A protein surface rich in glutamate and lysine poses a problem of solvation: its charges are well served by water, and a binder must compensate for any water it displaces. The site considered here, on holo-[acyl-carrier-protein] synthase from Metamycoplasmataceae, is largely helical and mixes such charges with a few nonpolar side chains.

Target sequence: MYNLKMIGVDLTKISRFKNKSEKFAKRILSHEEFEKWEINKDHSFLATRWAIKEAIYKADNNFFEFSKINVKKDNYYWFQNFYISVSHEGDLIIAFVIKKEKNESQN

Starting antibody Fv: VH: QVQLVQSGAEVKKPGASVKVSCKASGYTFTNYLMHWVRQAPGQGLEWMGRIIPARGATKYAPRLQDRVTMTRDTSTSTVYMELSSLRSEDTAVYYCARSLTREYYYWGQGTTVTVSS VL: DVVMTQSPLSLPVTLGQPASISCKSSQSLEEDDGKSLLNWFQQRPGQSPRRLIYWASNRDSGVPDRFSGSGSGTDFTLKISRVEAEDVGVYYCMQNYDLTWTFGQGTRLEIK

Here is the predicted structure of the unmutated complex.
Amino acid sequence: MYNLKMIGVDLTKISRFKNKSEKFAKRILSHEEFEKWEINKDHSFLATRWAIKEAIYKADNNFFEFSKINVKKDNYYWFQNFYISVSHEGDLIIAFVIKKEKNESQN
Amino acid sequence: QVQLVQSGAEVKKPGASVKVSCKASGYTFTNYLMHWVRQAPGQGLEWMGRIIPARGATKYAPRLQDRVTMTRDTSTSTVYMELSSLRSEDTAVYYCARSLTREYYYWGQGTTVTVSS
Amino acid sequence: DVVMTQSPLSLPVTLGQPASISCKSSQSLEEDDGKSLLNWFQQRPGQSPRRLIYWASNRDSGVPDRFSGSGSGTDFTLKISRVEAEDVGVYYCMQNYDLTWTFGQGTRLEIK
């Protein structure tokens, strides 16, 4: 019995997210994420959350409403059963996610 | 230990101004919002406004926006609320409060401002 | 401007019995993520306010299970399953849409 894993990757430019309005941010951020973004209006924060949510969508198309995805950050980024890794270099951010699922059909 | 320590009680005459301070300690000052709330004797809570210490950005209650000014000094981790053209109905306890929704709200001890002739 | 209306404004209750406080908003407090931006605060005599509930139904840290919040959109309820003597005080609902606050008028809970 084997597990299927879905993978999603997204690459974006941080500069694309400069000077975005609160209305734009509310379309892609959960309320908790919006509260944190509003403190500095940090476009790197916004770009990172966008890249992660694009990667999540590519891994599982059920997650098409980005404002409903509340990505947590502790020692690492996480959301539900997704493993998330982020890297950046200069103006570029790449987000990589793996969806972990159990194979519930092994009877 | 998170603490919000406010300046002491004030007695003012009508038409004067008052400036109340709120000094924060025990956390990263620029990571949270700071609100001001007042309570007249025997009355409910009235939100006055909030400041975002990281940027100095403010929003004020419409009823007070012509008379209230909120500022901060990031080097001393202190927020200030100034209310001008004082009236007897401005007699109240004034509170500062630190907020982010998923985090514990800490409140200052309150500052009594009395406006009397 | 959002108006928050509480009822009742005075709530005498027998010790050990349930209590219920209603809060109505003049407009929906529901965000796109399904969260209702409604909070409940308790102010004991002589003390600063304390948040009990955020997002309509989430208990804040250290709040006993006898407190519960419910509702969405415009109609919200705070319930205390069994009132204790320490619950005496004034209860406020508060909306925090757009990172601003609006309080209800308050409900004074007293032991009769």

All structures and binding outcomes here are computational predictions, with no experimental measurement behind them. Binder residues are marked VH or VL, and numbering is sequential along each chain. Each candidate is made from the running best, initially the starting design.

## Candidate 1: VH position 100

L to D at VH position 100 makes predicted binding much weaker. The leucine rests against target E35, whereas the aspartate variant cannot be placed reliably. A carboxylate here probably sacrifices packing and repels the glutamate.

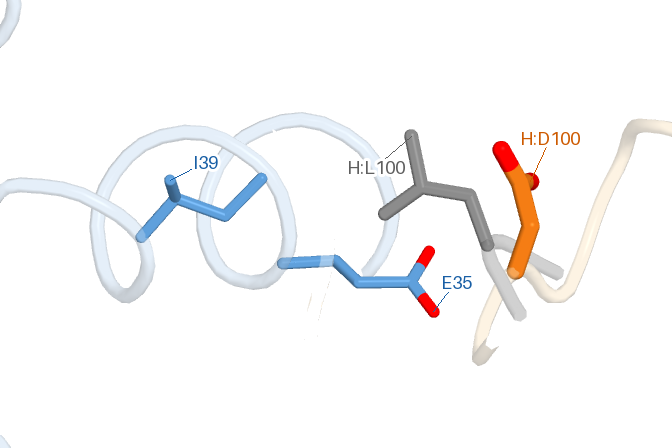
VH L100 (gray) to D (orange), overlaid on the earlier pose, with target E35 and I39 (blue). Here and below, any dashes link polar atoms that lie close in one sampled model; the discussion ignores those that don't recur across predictions.

## Candidate 2: VH position 55

With R to E at VH position 55, modelled binding strength seems far lower than for the running best. The arginine forms a salt bridge with target E38, hydrogen-bonds to the backbone of E38 and I39, and lies against I39, N40 and K41. The variant has no dependable pose, plausibly because glutamate cannot donate those hydrogen bonds and opposes E38.

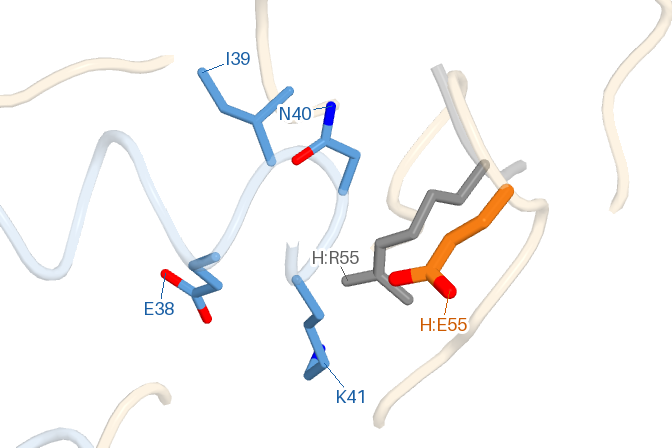
VH R55 to E, with target E38, I39, N40 and K41.

## Candidate 3: VL position 33

D to P at VL position 33, compared with the running best, is predicted to reduce affinity for the target. The aspartate only grazes target K68, and the variant's placement is uncertain, so contacts explain little. Proline may distort CDR-L1 by restricting its backbone.

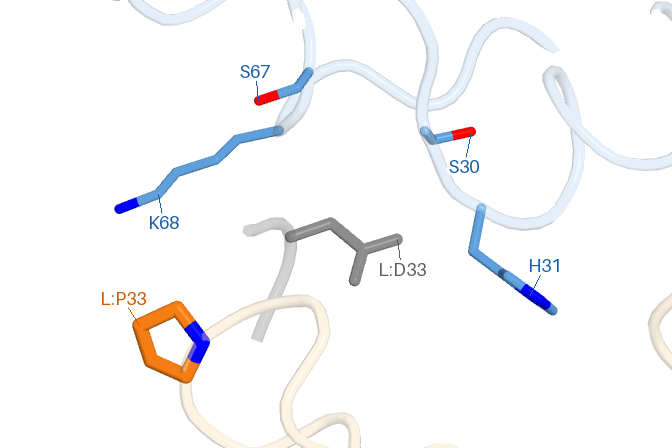
VL D33 to P, overlaid on the earlier pose, with target S30, H31, S67 and K68.

## Candidate 4: VH position 102

For R to K at VH position 102, the predicted binding advantage goes to the running best. The arginine pairs with target E32 while lying near the like charge of K72. Lysine keeps the charge but yields no reliable complex, suggesting that a cation alone is insufficient.

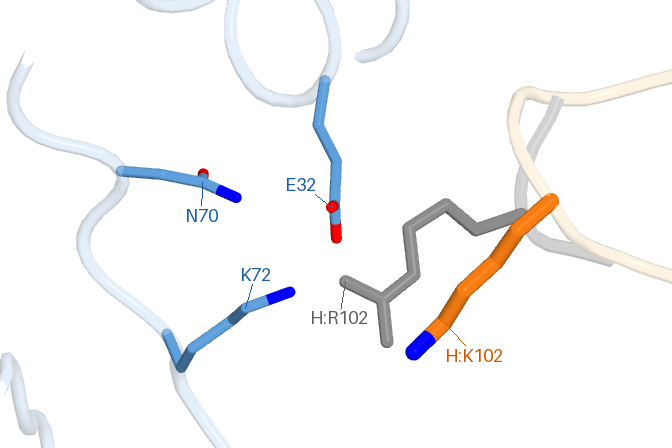
VH R102 to K, with target E32, N70 and K72.

## Candidate 5: VH position 30

T to D at VH position 30 makes computed binding weaker. The threonine has only marginal contact with target I39, and the variant's orientation is unresolved. Added negative charge may be unwelcome near an acidic helix, but the contacts establish no cause.

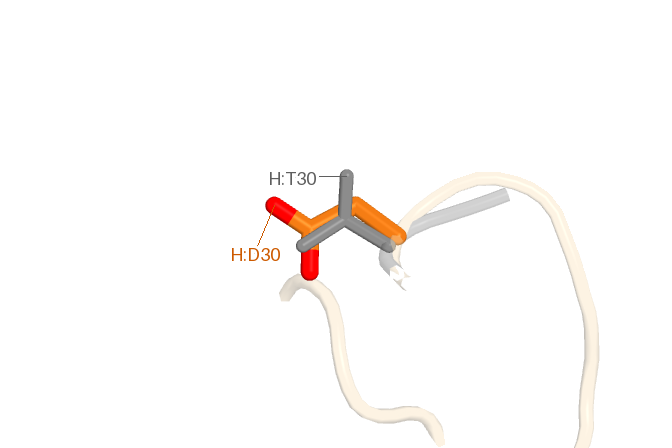
VH T30 to D, with no target residue close enough to draw.

## Candidate 6: VH position 55

With R to H at VH position 55, predicted binding strength appears far below that of the running best. No credible pose replaces the arginine's network around target E38 and I39. Histidine, shorter and mostly neutral, probably lacks both the reach and the charge.

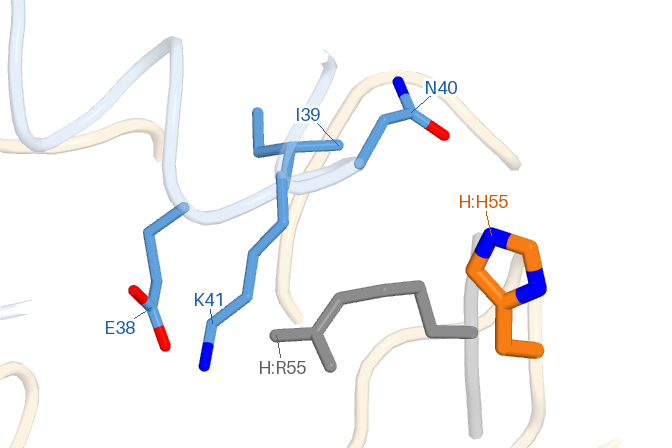
VH R55 to H, overlaid on the earlier pose, with target E38, I39, N40 and K41.

## Candidate 7: VH position 102

R to D at VH position 102 is predicted to roughly preserve the affinity of the running best. The salt bridge to target E32 gives way to packing between like charges. Elsewhere, VL D32 gains packing and a hydrogen bond with target S67, and VL D33 meets target K68, perhaps compensating. The bridge thus appears dispensable, and why lysine fares worse remains unexplained. Arginine is retained.

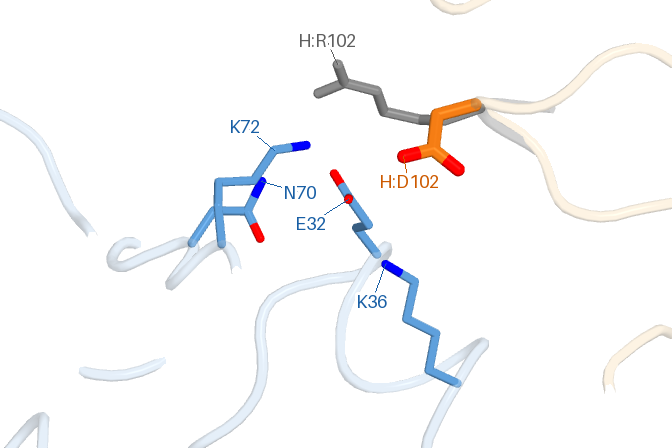
VH R102 to D, with target E32, K36, N70 and K72.

## Candidate 8: VH position 50

R to Y at VH position 50 versus the running best is a near tie in predicted binding. The arginine only brushes target E38, and tyrosine makes no persistent contact, so little seems to be lost or gained. The substitution is not kept.

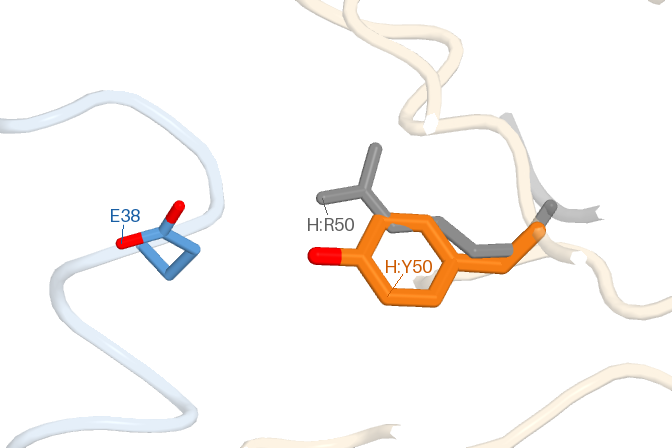
VH R50 to Y, with target E38.

## Candidate 9: VL position 98

D to N at VL position 98 leaves predicted binding essentially unchanged. A glancing contact with target K26 becomes a hydrogen bond, whose benefit may be offset by the loss of charge attraction. Aspartate stays.

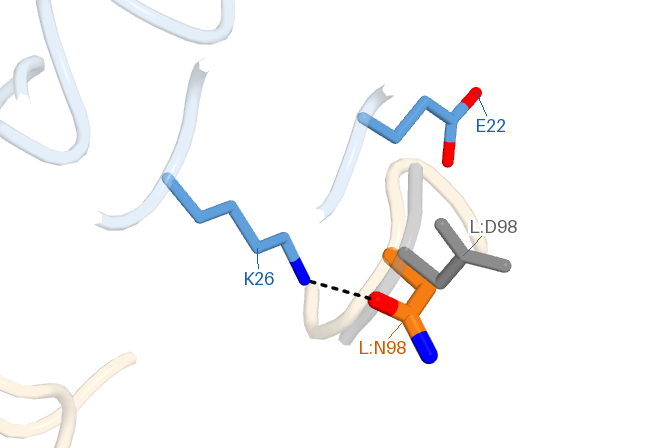
VL D98 to N, with target E22 and K26.

## Candidate 10: VH position 55

With R to V at VH position 55, computed binding strength seems much lower than for the running best. The variant cannot be positioned with confidence. Short, nonpolar valine has no means of reproducing the arginine's bonds to target E38 and I39, which likely accounts for the loss.

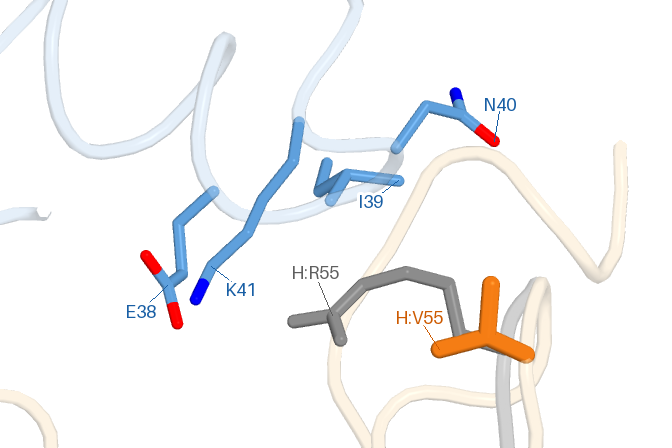
VH R55 to V, overlaid on the earlier pose, with target E38, I39, N40 and K41.

## Candidate 11: VH position 33

L to F at VH position 33, compared with the running best, is predicted to enhance affinity greatly. Leucine contacts only target I39, whereas phenylalanine spans E35, E38 and I39. The broader ring probably covers the glutamates' methylene groups along with the isoleucine. VL D32 also gains packing and a hydrogen bond with target S67. This candidate becomes the running best.

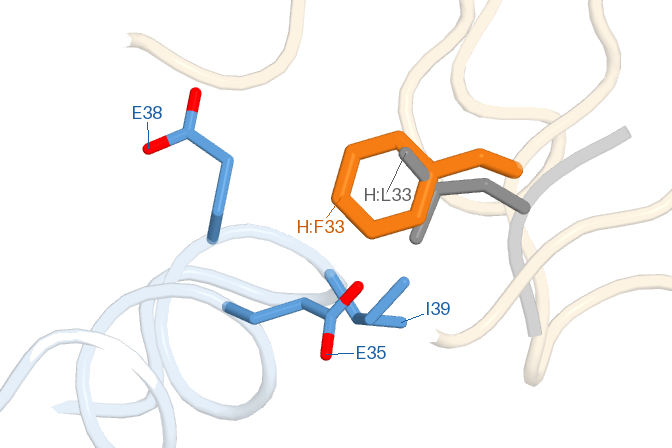
VH L33 to F, with target E35, E38 and I39.

## Candidate 12: VL position 55

For W to N at VL position 55, the modelled binding advantage lies with the running best. Tryptophan lies against target E32, which asparagine scarcely reaches. The indole apparently supplies contact area that a small amide cannot replace.

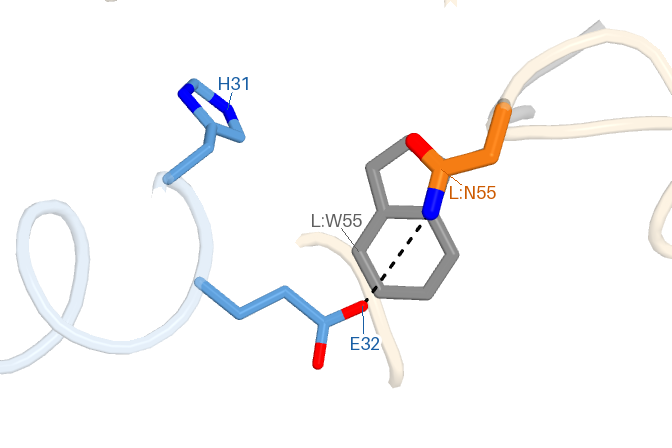
VL W55 to N, with target H31 and E32.

## Candidate 13: VL position 32

D to G at VL position 32 makes predicted binding stronger. The aspartate's hydrogen bond and packing with target S67 give way to faint contact with S67 and K68, and VH R102 loses its packing against target E32. These losses do not explain the gain, although glycine might relax the loop or avoid the cost of desolvating a carboxylate. The substitution is carried forward.

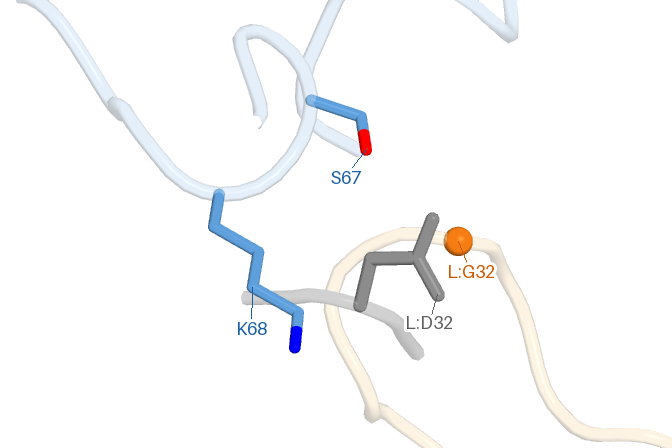
VL D32 to G, with target S67 and K68.

## Candidate 14: VH position 104

With Y to R at VH position 104, expected binding strength seems level with the running best. Neither side chain engages the target consistently. VH R102 regains its packing against target E32 without evident benefit, and tyrosine is retained.

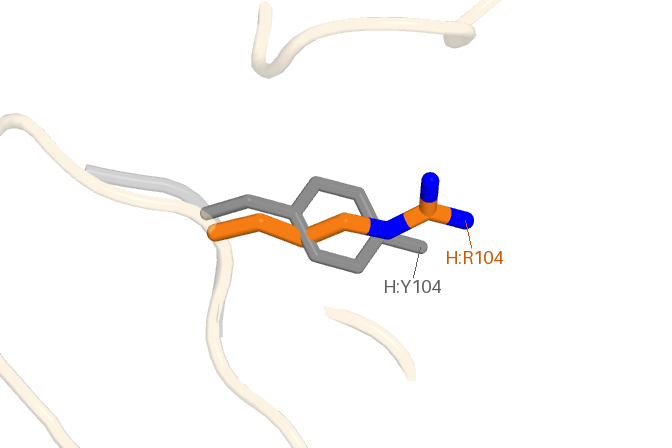
VH Y104 to R, with no target residue close enough to draw.

## Candidate 15: VH position 55

R to Y at VH position 55, compared with the running best, is predicted to reduce affinity sharply. Arginine still bonds to target E38 and I39 in this background, while the tyrosine variant has no well-defined placement. Bulk and a hydroxyl appear to be poor replacements for a guanidinium group.

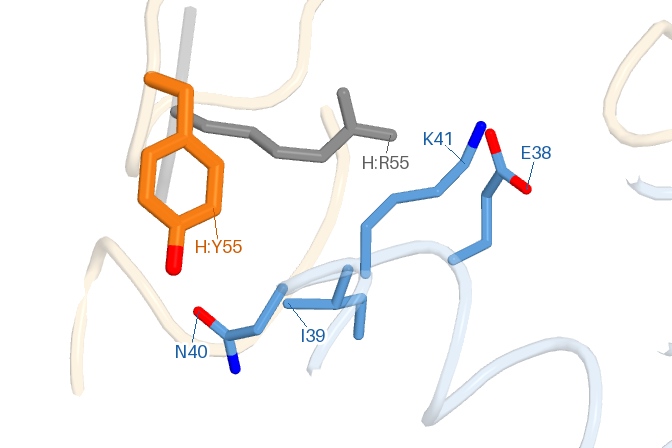
VH R55 to Y, overlaid on the earlier pose, with target E38, I39, N40 and K41.

## Candidate 16: VL position 31

For E to F at VL position 31 versus the running best, the predicted binding advantage goes to the variant. Glutamate forms a salt bridge with target K26 and touches H31. Phenylalanine gives up the bridge but lies across target K26, S30, H31 and F34, and VL Y97 gains a backbone hydrogen bond to target H31. Covering this partly aromatic patch probably outweighs the ion pair. The substitution is kept.

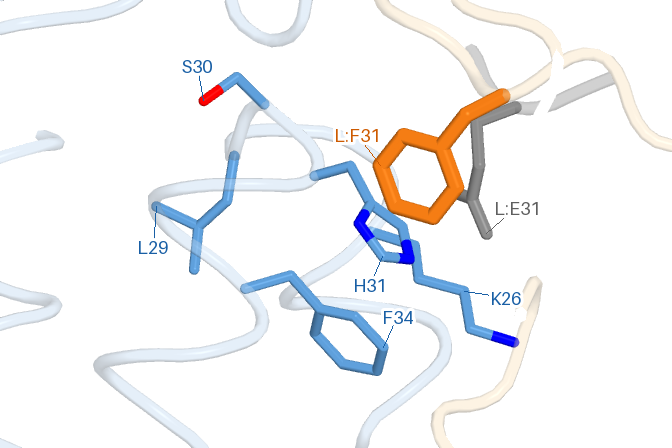
VL E31 to F, with target K26, S30, H31 and F34.

## Final design and site preferences

Candidate 16 is the best overall, with predicted binding far stronger than that of the starting design. It combines L to F at VH position 33, D to G at VL position 32 and E to F at VL position 31.

Final sequence: VH: QVQLVQSGAEVKKPGASVKVSCKASGYTFTNYFMHWVRQAPGQGLEWMGRIIPARGATKYAPRLQDRVTMTRDTSTSTVYMELSSLRSEDTAVYYCARSLTREYYYWGQGTTVTVSS VL: DVVMTQSPLSLPVTLGQPASISCKSSQSLEFGDGKSLLNWFQQRPGQSPRRLIYWASNRDSGVPDRFSGSGSGTDFTLKISRVEAEDVGVYYCMQNYDLTWTFGQGTRLEIK

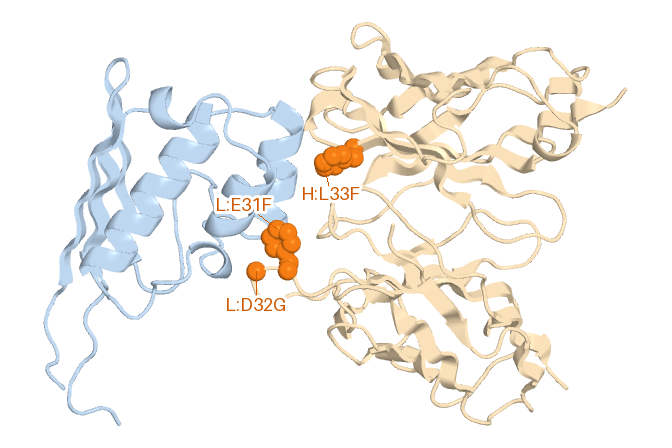
The final complex, with the target pale blue, the binder pale orange and side chains that differ from the start as orange spheres.

The predictions favor aromatic packing combined with a specific polar anchor. That anchor is VH R55, which pairs with target E38 and bonds to the backbone of E38 and I39. Large rings are preferred at VH 33, over target E35, E38 and I39; at VL 31, over target K26, S30, H31 and F34; and at VL 55, against target E32. Leucine suits VH 100, beside target E35. Glycine suits VL 32, where its backbone hydrogen-bonds to target S67 and K68 in the final model.

That model also shows hydrogen bonds from VH T101 to target E35, and salt bridges from VH R50, VH K59 and VL D98 to target E38, E22 and K26, respectively, although none of these is shown to be essential.

The predictions disfavor replacing VH R55, exchanging VL W55 for a small polar residue, and introducing aspartate at VH 30 or 100, proline at VL 33 or lysine at VH 102. Away from the anchor, they tend to reward covering the nonpolar parts of this charged surface more than pairing each of its charges.